Designing a minibinder against a Clostridium replication-relaxation protein

How can a small, soluble protein cover a greasy patch without burying the charges beside it? That was the problem on this Clostridium replication-relaxation protein, where a methionine-rich N-terminal stretch lies next to a helix bearing lysine and glutamate. All structures and binding effects here were model predictions, and experiments might show something different.

Target sequence: MCAMVLMPRDKKIMKYIEEFKGVTISQCAKMFYQKSSLDNALYQARLRLKKLYDHKYIKRYKDVNTGKLVYTKGKKISTHQLYLMNVYAEIIRLGGEIIEFIKEPSFDTDKGERRGDGLIEFTIDEGQNLKSWHSLLIEVDKDHETDIRKMHYIFNSHILQKKYEKYQIDEQEIFPQVLIIKPYIPDKPYYTNDFKITYLDYTLNRFASSVLA

Starting binder: MADLLRDRPDPWTTDDGERLVAPFTDPDGEQGQLVVTLPEDLRPLSEAALAEIVEREFRVRLN

Structure prediction before any mutation:
Amino acid sequence: MCAMVLMPRDKKIMKYIEEFKGVTISQCAKMFYQKSSLDNALYQARLRLKKLYDHKYIKRYKDVNTGKLVYTKGKKISTHQLYLMNVYAEIIRLGGEIIEFIKEPSFDTDKGERRGDGLIEFTIDEGQNLKSWHSLLIEVDKDHETDIRKMHYIFNSHILQKKYEKYQIDEQEIFPQVLIIKPYIPDKPYYTNDFKITYLDYTLNRFASSVLA
Amino acid sequence: MADLLRDRPDPWTTDDGERLVAPFTDPDGEQGQLVVTLPEDLRPLSEAALAEIVEREFRVRLN
């Protein structure tokens, strides 16, 4: 006879896995163990995910490209999606609240349909009843480099400026910050006056200083 | 510790009969579940046997 106690955090973890198809130990630590130091959060997440796995609530596999354990409900998720969800987890670690997350957003531009890897709208609690609002149009470059012309086609479609018109101040159009996640940060990053572009590597170590500053 | 738990609704068995679920509210007000995986040779069980299992597992895990 084998027994365990499930607490509300355990159910939140399993609900996340059901919705987003999987979680790494690092992502779980960032999203569900925020009150601890990162090292203690990693330790707690590792032990708890293993206990849920041992009791058959979740399954797991090792991602061949990263070598990391991924806890799932059965189906594998791509390494590309793991990198995308690292952004989701980092936002929550930093005290963010996700308003909306759209995977593979599609835009009908005058140059045809274009897809991003992710679009995430969130707030960060700045304290004293103040919140900052953010939107990121995310590209994960694993095997292919993002063609920056795609971002200009999406910008020129005005679809996202229309979506965010309710947030305008002084009728200034809002377009998301473009976040490009790459194996290496380029020496000569692309620049345009139309929208902000930020480049990060897979570690996201500079996320707060580069994206939220 | 089991005596300090609040709002212990009656336990139920999952549809496959594999698990017994006993909800509870802890002293801090958080709602949890004790979940017991039942050996195949212990199925089916009477309500009295299920209640005894629940009480024993609560004592072991929440003491």

Residues belong to the binder unless marked as the target's.

1. Arg19→Leu + Gln31→Glu + Gln33→Tyr changed both strands of the starting design, which had no reliable placement from which to read contacts. The variant was superior by the score and became the best design so far. Tyr33 formed a backbone-to-backbone hydrogen bond with target Leu6, Leu19 grazed target Tyr57, and Glu31 grazed target Met7 and Pro8. This suggested strand pairing between the proteins, though no single edit could be credited.

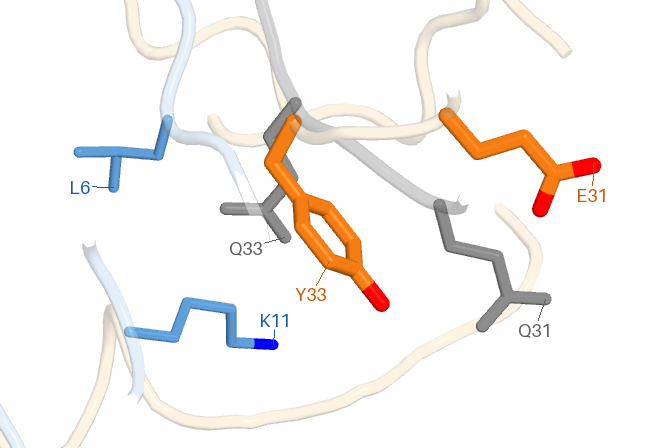
Gln33→Tyr and Gln31→Glu, with old side chains gray, new ones orange, and target Leu6 and Lys11 blue. Only one of the repeated predictions is pictured each time, with dashes for its possible hydrogen bonds; the text follows the consensus of the predictions, so the two can differ.

2. Gly32→Ala added a methyl group in the second strand, where glycine had lightly touched target Leu6. By the score it was far inferior, and it was dropped. The binder could no longer be placed reliably, perhaps because this position had no room for a side chain or needed backbone angles that favor glycine.

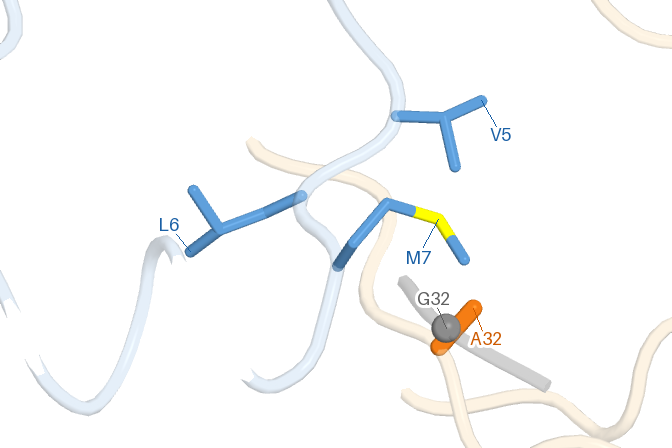
Gly32→Ala beside target Val5, Leu6 and Met7.

3. In Met1→Phe + Leu5→Asn + Ile53→Met, the old loop residue Met1 had rested on target Met14, Ile17 and Lys73, Leu5 on target Met14, Lys15 and Glu18, and helical Ile53 on target Met1. The result was far inferior by the score and was discarded. No dependable complex emerged. Polar asparagine may have spoiled a hydrophobic contact, although either other edit could have contributed.

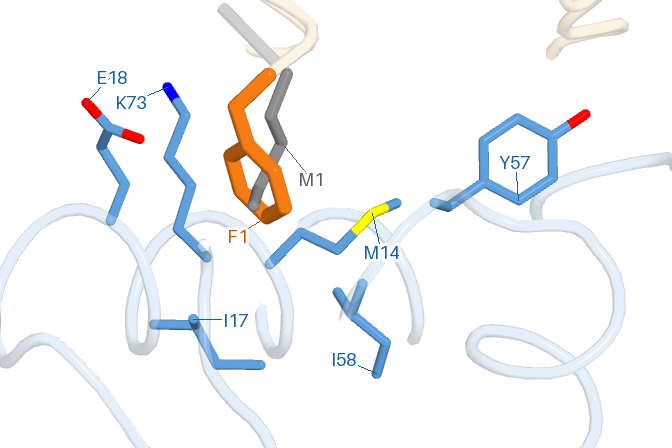
Met1→Phe among target Met14, Ile17, Glu18, Tyr57, Ile58 and Lys73.

4. Leu4→Ala + Arg6→Lys + Thr37→Tyr came next. In the N-terminal loop, Leu4 had lain against target Tyr57 and Arg6 had made a backbone hydrogen bond to target Lys11, while strand residue Thr37 had paired with target Cys2. Far inferior by the score, the variant was set aside. Its position was uncertain, possibly because alanine gave up packing or tyrosine crowded the strand's end.

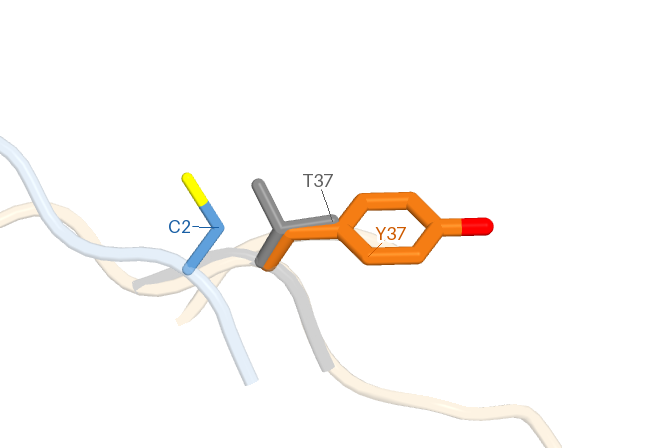
Thr37→Tyr near target Cys2, with the variant overlaid on the earlier design's pose.

5. Phe24→Val + Glu31→Gln + Leu34→Val altered both strands. Phe24 had covered target Val5, Glu31 had brushed target Met7 and Pro8, and Leu34 had just reached target Ala3, Met4 and Val5. This proved far inferior by the score and was not kept. There was no trustworthy binding mode; shrinking two side chains around target Val5 may have left too little hydrophobic cover.

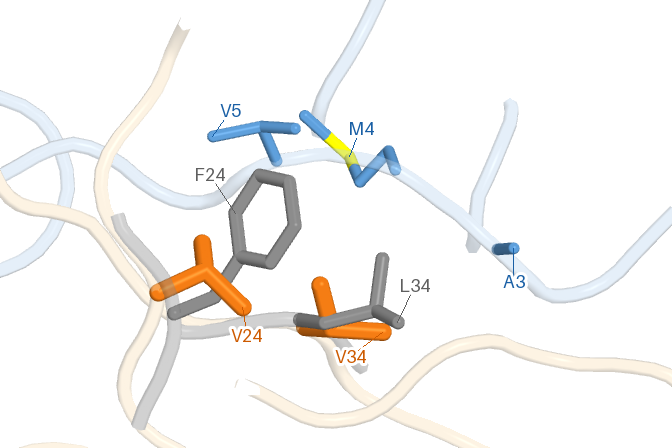
Leu34→Val and Phe24→Val opposite target Ala3, Met4 and Val5.

6. Phe24→Tyr + Tyr33→Glu + Glu57→Val replaced the ring on target Val5, the residue paired with target Leu6, and a helix residue touching target Met1. The combination was far inferior by the score and was dropped. The predicted complex became unreliable. Glutamate can make the same backbone bonds as tyrosine, but its lower strand propensity and its charge may have hurt.

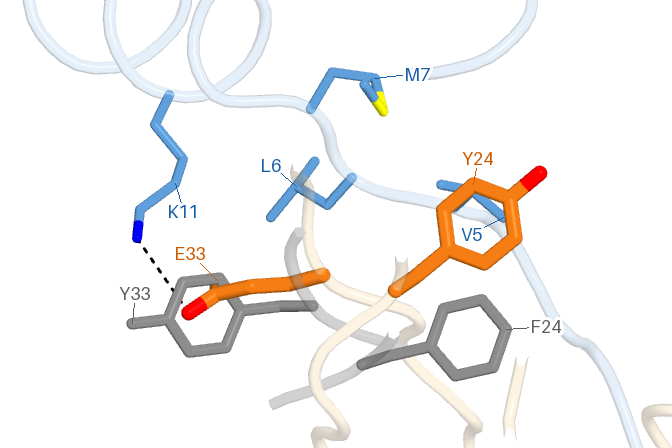
Tyr33→Glu and Phe24→Tyr with target Val5, Leu6, Met7 and Lys11.

7. Arg6→Glu + Asp10→Glu + Leu34→Phe involved the loop residue hydrogen-bonded to target Lys11, another without a steady contact, and the strand leucine skimming target Ala3 through Val5. The variant was superior by the score, and all three edits were carried forward. Glu6 kept the backbone bond, Glu10 still had no regular partner, and Phe34 settled against target Ala3 and Val5. The ring plausibly filled space over these small side chains, though the charge reversal near target Lys11 could also have helped.

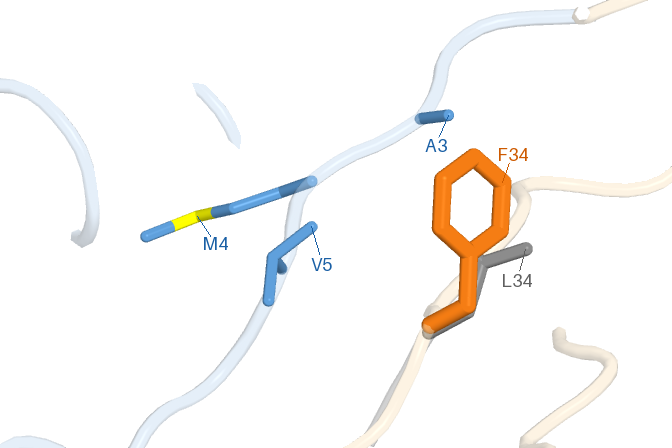
Leu34→Phe facing target Ala3, Met4 and Val5.

8. Before Leu5→Pro + Glu31→Asp + Val36→Ile, Leu5 had leaned on target Met14 and Lys15, Glu31 had grazed target Met7 and Pro8, and strand residue Val36 had met target Met1. By the score the variant was far inferior, so nothing was retained. It had no reliable placement. Proline may have distorted the loop, or isoleucine may have overfilled its space.

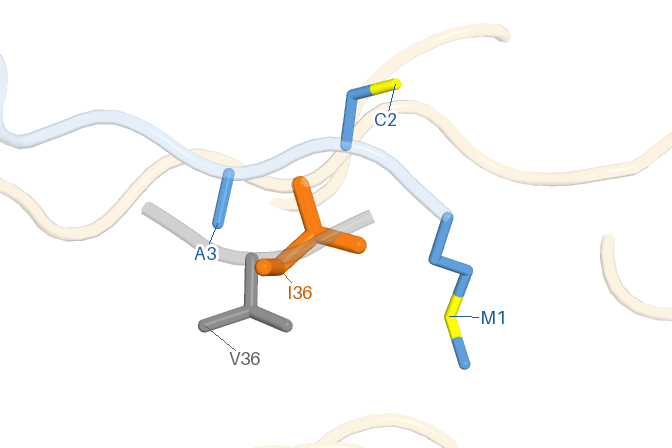
Val36→Ile next to target Met1, Cys2 and Ala3.

9. Phe24→Ile + Asp26→Thr changed the first strand, where Phe24 had covered target Val5 and Asp26 had lacked a lasting contact. Superior by the score, this became the best design so far. Ile24 only brushed target Val5, but Thr26 now lay against target Met7. Both new residues favor strands, and threonine's methyl group probably suited methionine better than a carboxylate did. Phe34 may also have made the ring at position 24 dispensable.

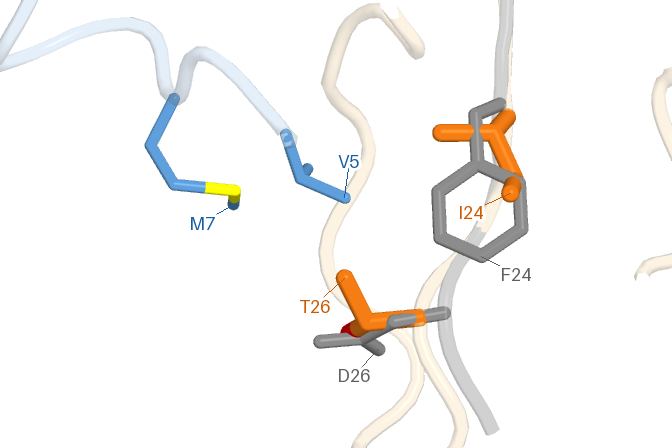
Asp26→Thr and Phe24→Ile with target Val5 and Met7.

10. Thr26→Tyr + Glu30→Ile + Val35→Phe replaced two strand residues resting on target Met7, plus a valine that had paired with target Met4 and nestled against target Leu6 and Tyr57. The outcome was far inferior by the score, and the edits were discarded. No dependable arrangement remained, possibly because the aromatic rings were too bulky for these positions.

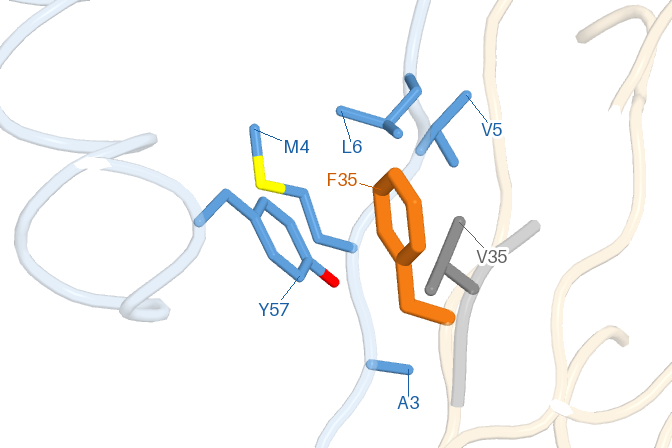
Val35→Phe overlaid on the earlier design's pose, with target Ala3, Met4, Val5, Leu6 and Tyr57.

11. Leu5→Met + Val35→Leu exchanged hydrophobic residues, the first touching target Lys11, Met14 and Lys15, the second target Met4, Leu6 and Tyr57. The pair was far inferior by the score and was dropped. The binder's placement became uncertain, suggesting that shape mattered beyond hydrophobicity at one or both positions.

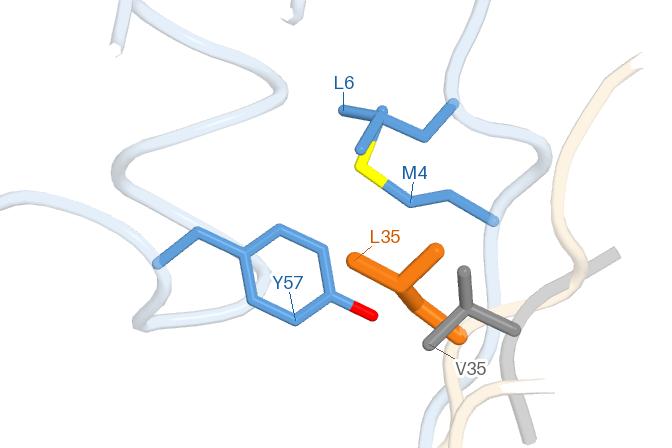
Val35→Leu beside target Met4, Leu6 and Tyr57.

12. Leu20→Phe enlarged a first-strand residue with no consistent target contact. It was superior by the score and was kept. Phe20 had no such contact either, yet Leu19 now pressed against target Tyr57, and Phe58 against target Cys2. The benefit was probably indirect, perhaps through repacking within the binder.

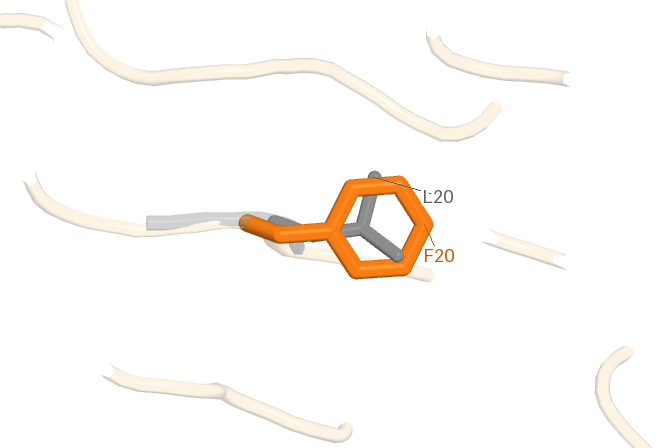
Leu20→Phe, with no target residue near enough to be drawn.

13. Glu30→Lys + Glu31→Tyr + Val36→Leu altered the second strand. Glu30 had rested on target Met7, Glu31 had skimmed target Met7 and Pro8, and Val36 had contacted target Met1. The variant was inferior by the score and was not kept. The new residues held the same contacts, and binder Met1 gained one with target Tyr57. However, Phe34 lost its packing with target Val5, Leu42 with target Met1, and Phe58 with target Cys2, suggesting a shift across the interface.

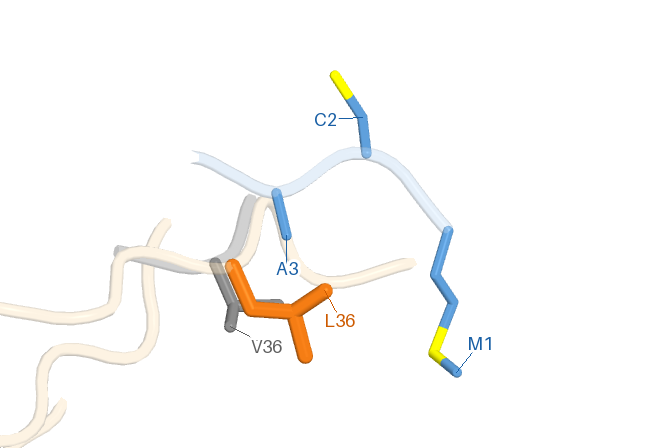
Val36→Leu next to target Met1, Cys2 and Ala3.

14. Leu5→Trp + Glu30→Ile + Leu42→Trp changed the leucine on target Lys11, Met14 and Lys15, the glutamate on target Met7, and a loop leucine on target Met1. It came out far inferior by the score and was set aside. No credible complex was predicted; either tryptophan may have been too large, and Ile30 could not be excluded as a cause.

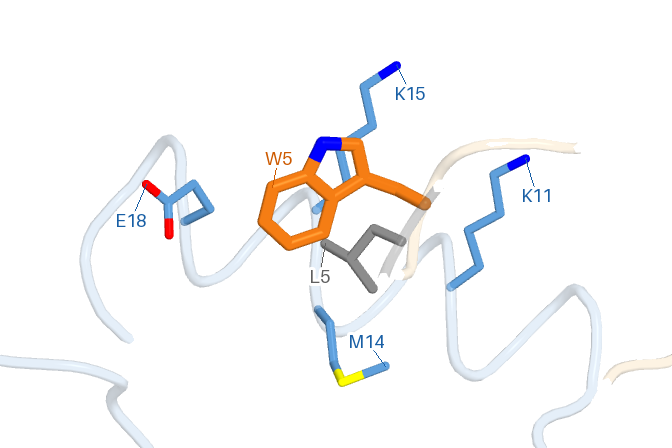
Leu5→Trp with target Lys11, Met14, Lys15 and Glu18.

15. Phe34→Leu + Val35→Ile + Thr37→Pro replaced the ring over target Ala3 and Val5 and the residues paired with target Met4 and Cys2. By the score this was far inferior, and it was discarded. Ile35 preserved valine's contacts, but Leu34 made only glancing ones, and Pro37 touched target Cys2 without the backbone bond. Leu4, Leu19 and Phe58 lost packing with target Leu6, Tyr57 and Cys2, respectively. Proline lacks an amide hydrogen and likely frayed the pairing, compounding the loss of the ring.

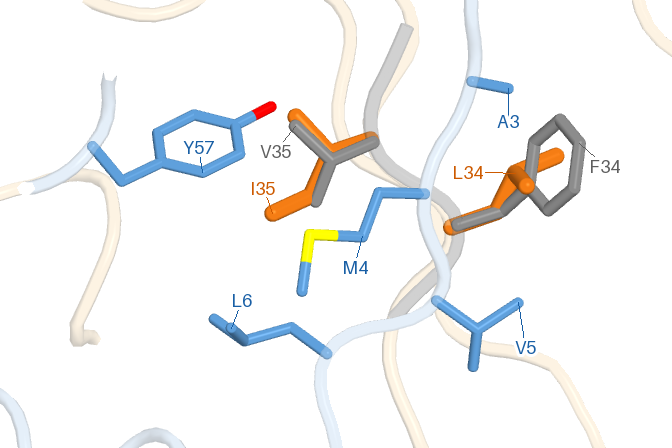
Val35→Ile and Phe34→Leu with target Ala3, Met4, Val5, Leu6 and Tyr57.

The overall best was variant 12, which also carried the edits of variants 1, 7 and 9. It was far superior to the start by the score, with a confidently predicted interface.

Final binder: MADLLEDRPEPWTTDDGELFVAPITTPDGEEGYFVVTLPEDLRPLSEAALAEIVEREFRVRLN

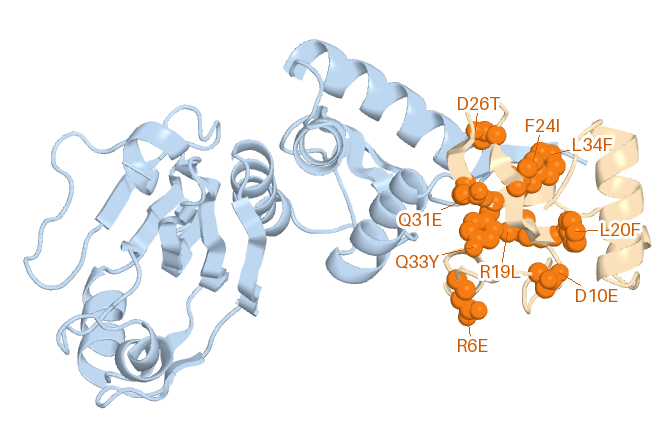
The final complex, with the target pale blue, the binder pale orange, and side chains that differ from the start as orange spheres.

The predictions favored a strand whose residues 33, 35 and 37 paired backbone to backbone with target Leu6, Met4 and Cys2. Around it they favored fitted, largely hydrophobic contacts: aromatic Phe34 over target Ala3 and Val5, compact Val35 and Leu4 against target Leu6 and Tyr57, Leu19 on that same tyrosine, and small, neutral Thr26 alongside Glu30 at target Met7. Val36, Pro39, Leu42, Glu57 and Phe58 surrounded target Met1. Binder Met1 and Leu5 covered the target helix, Asp7 formed a salt bridge with target Lys11, and Phe20 appeared to help indirectly.

The clearest thing to avoid was a side chain at Gly32, where even alanine was disfavored. The predictions also argued against proline in the pairing strand, replacing Leu5, and enlarging Val35 or Val36, although those warnings rested on edits made in combination.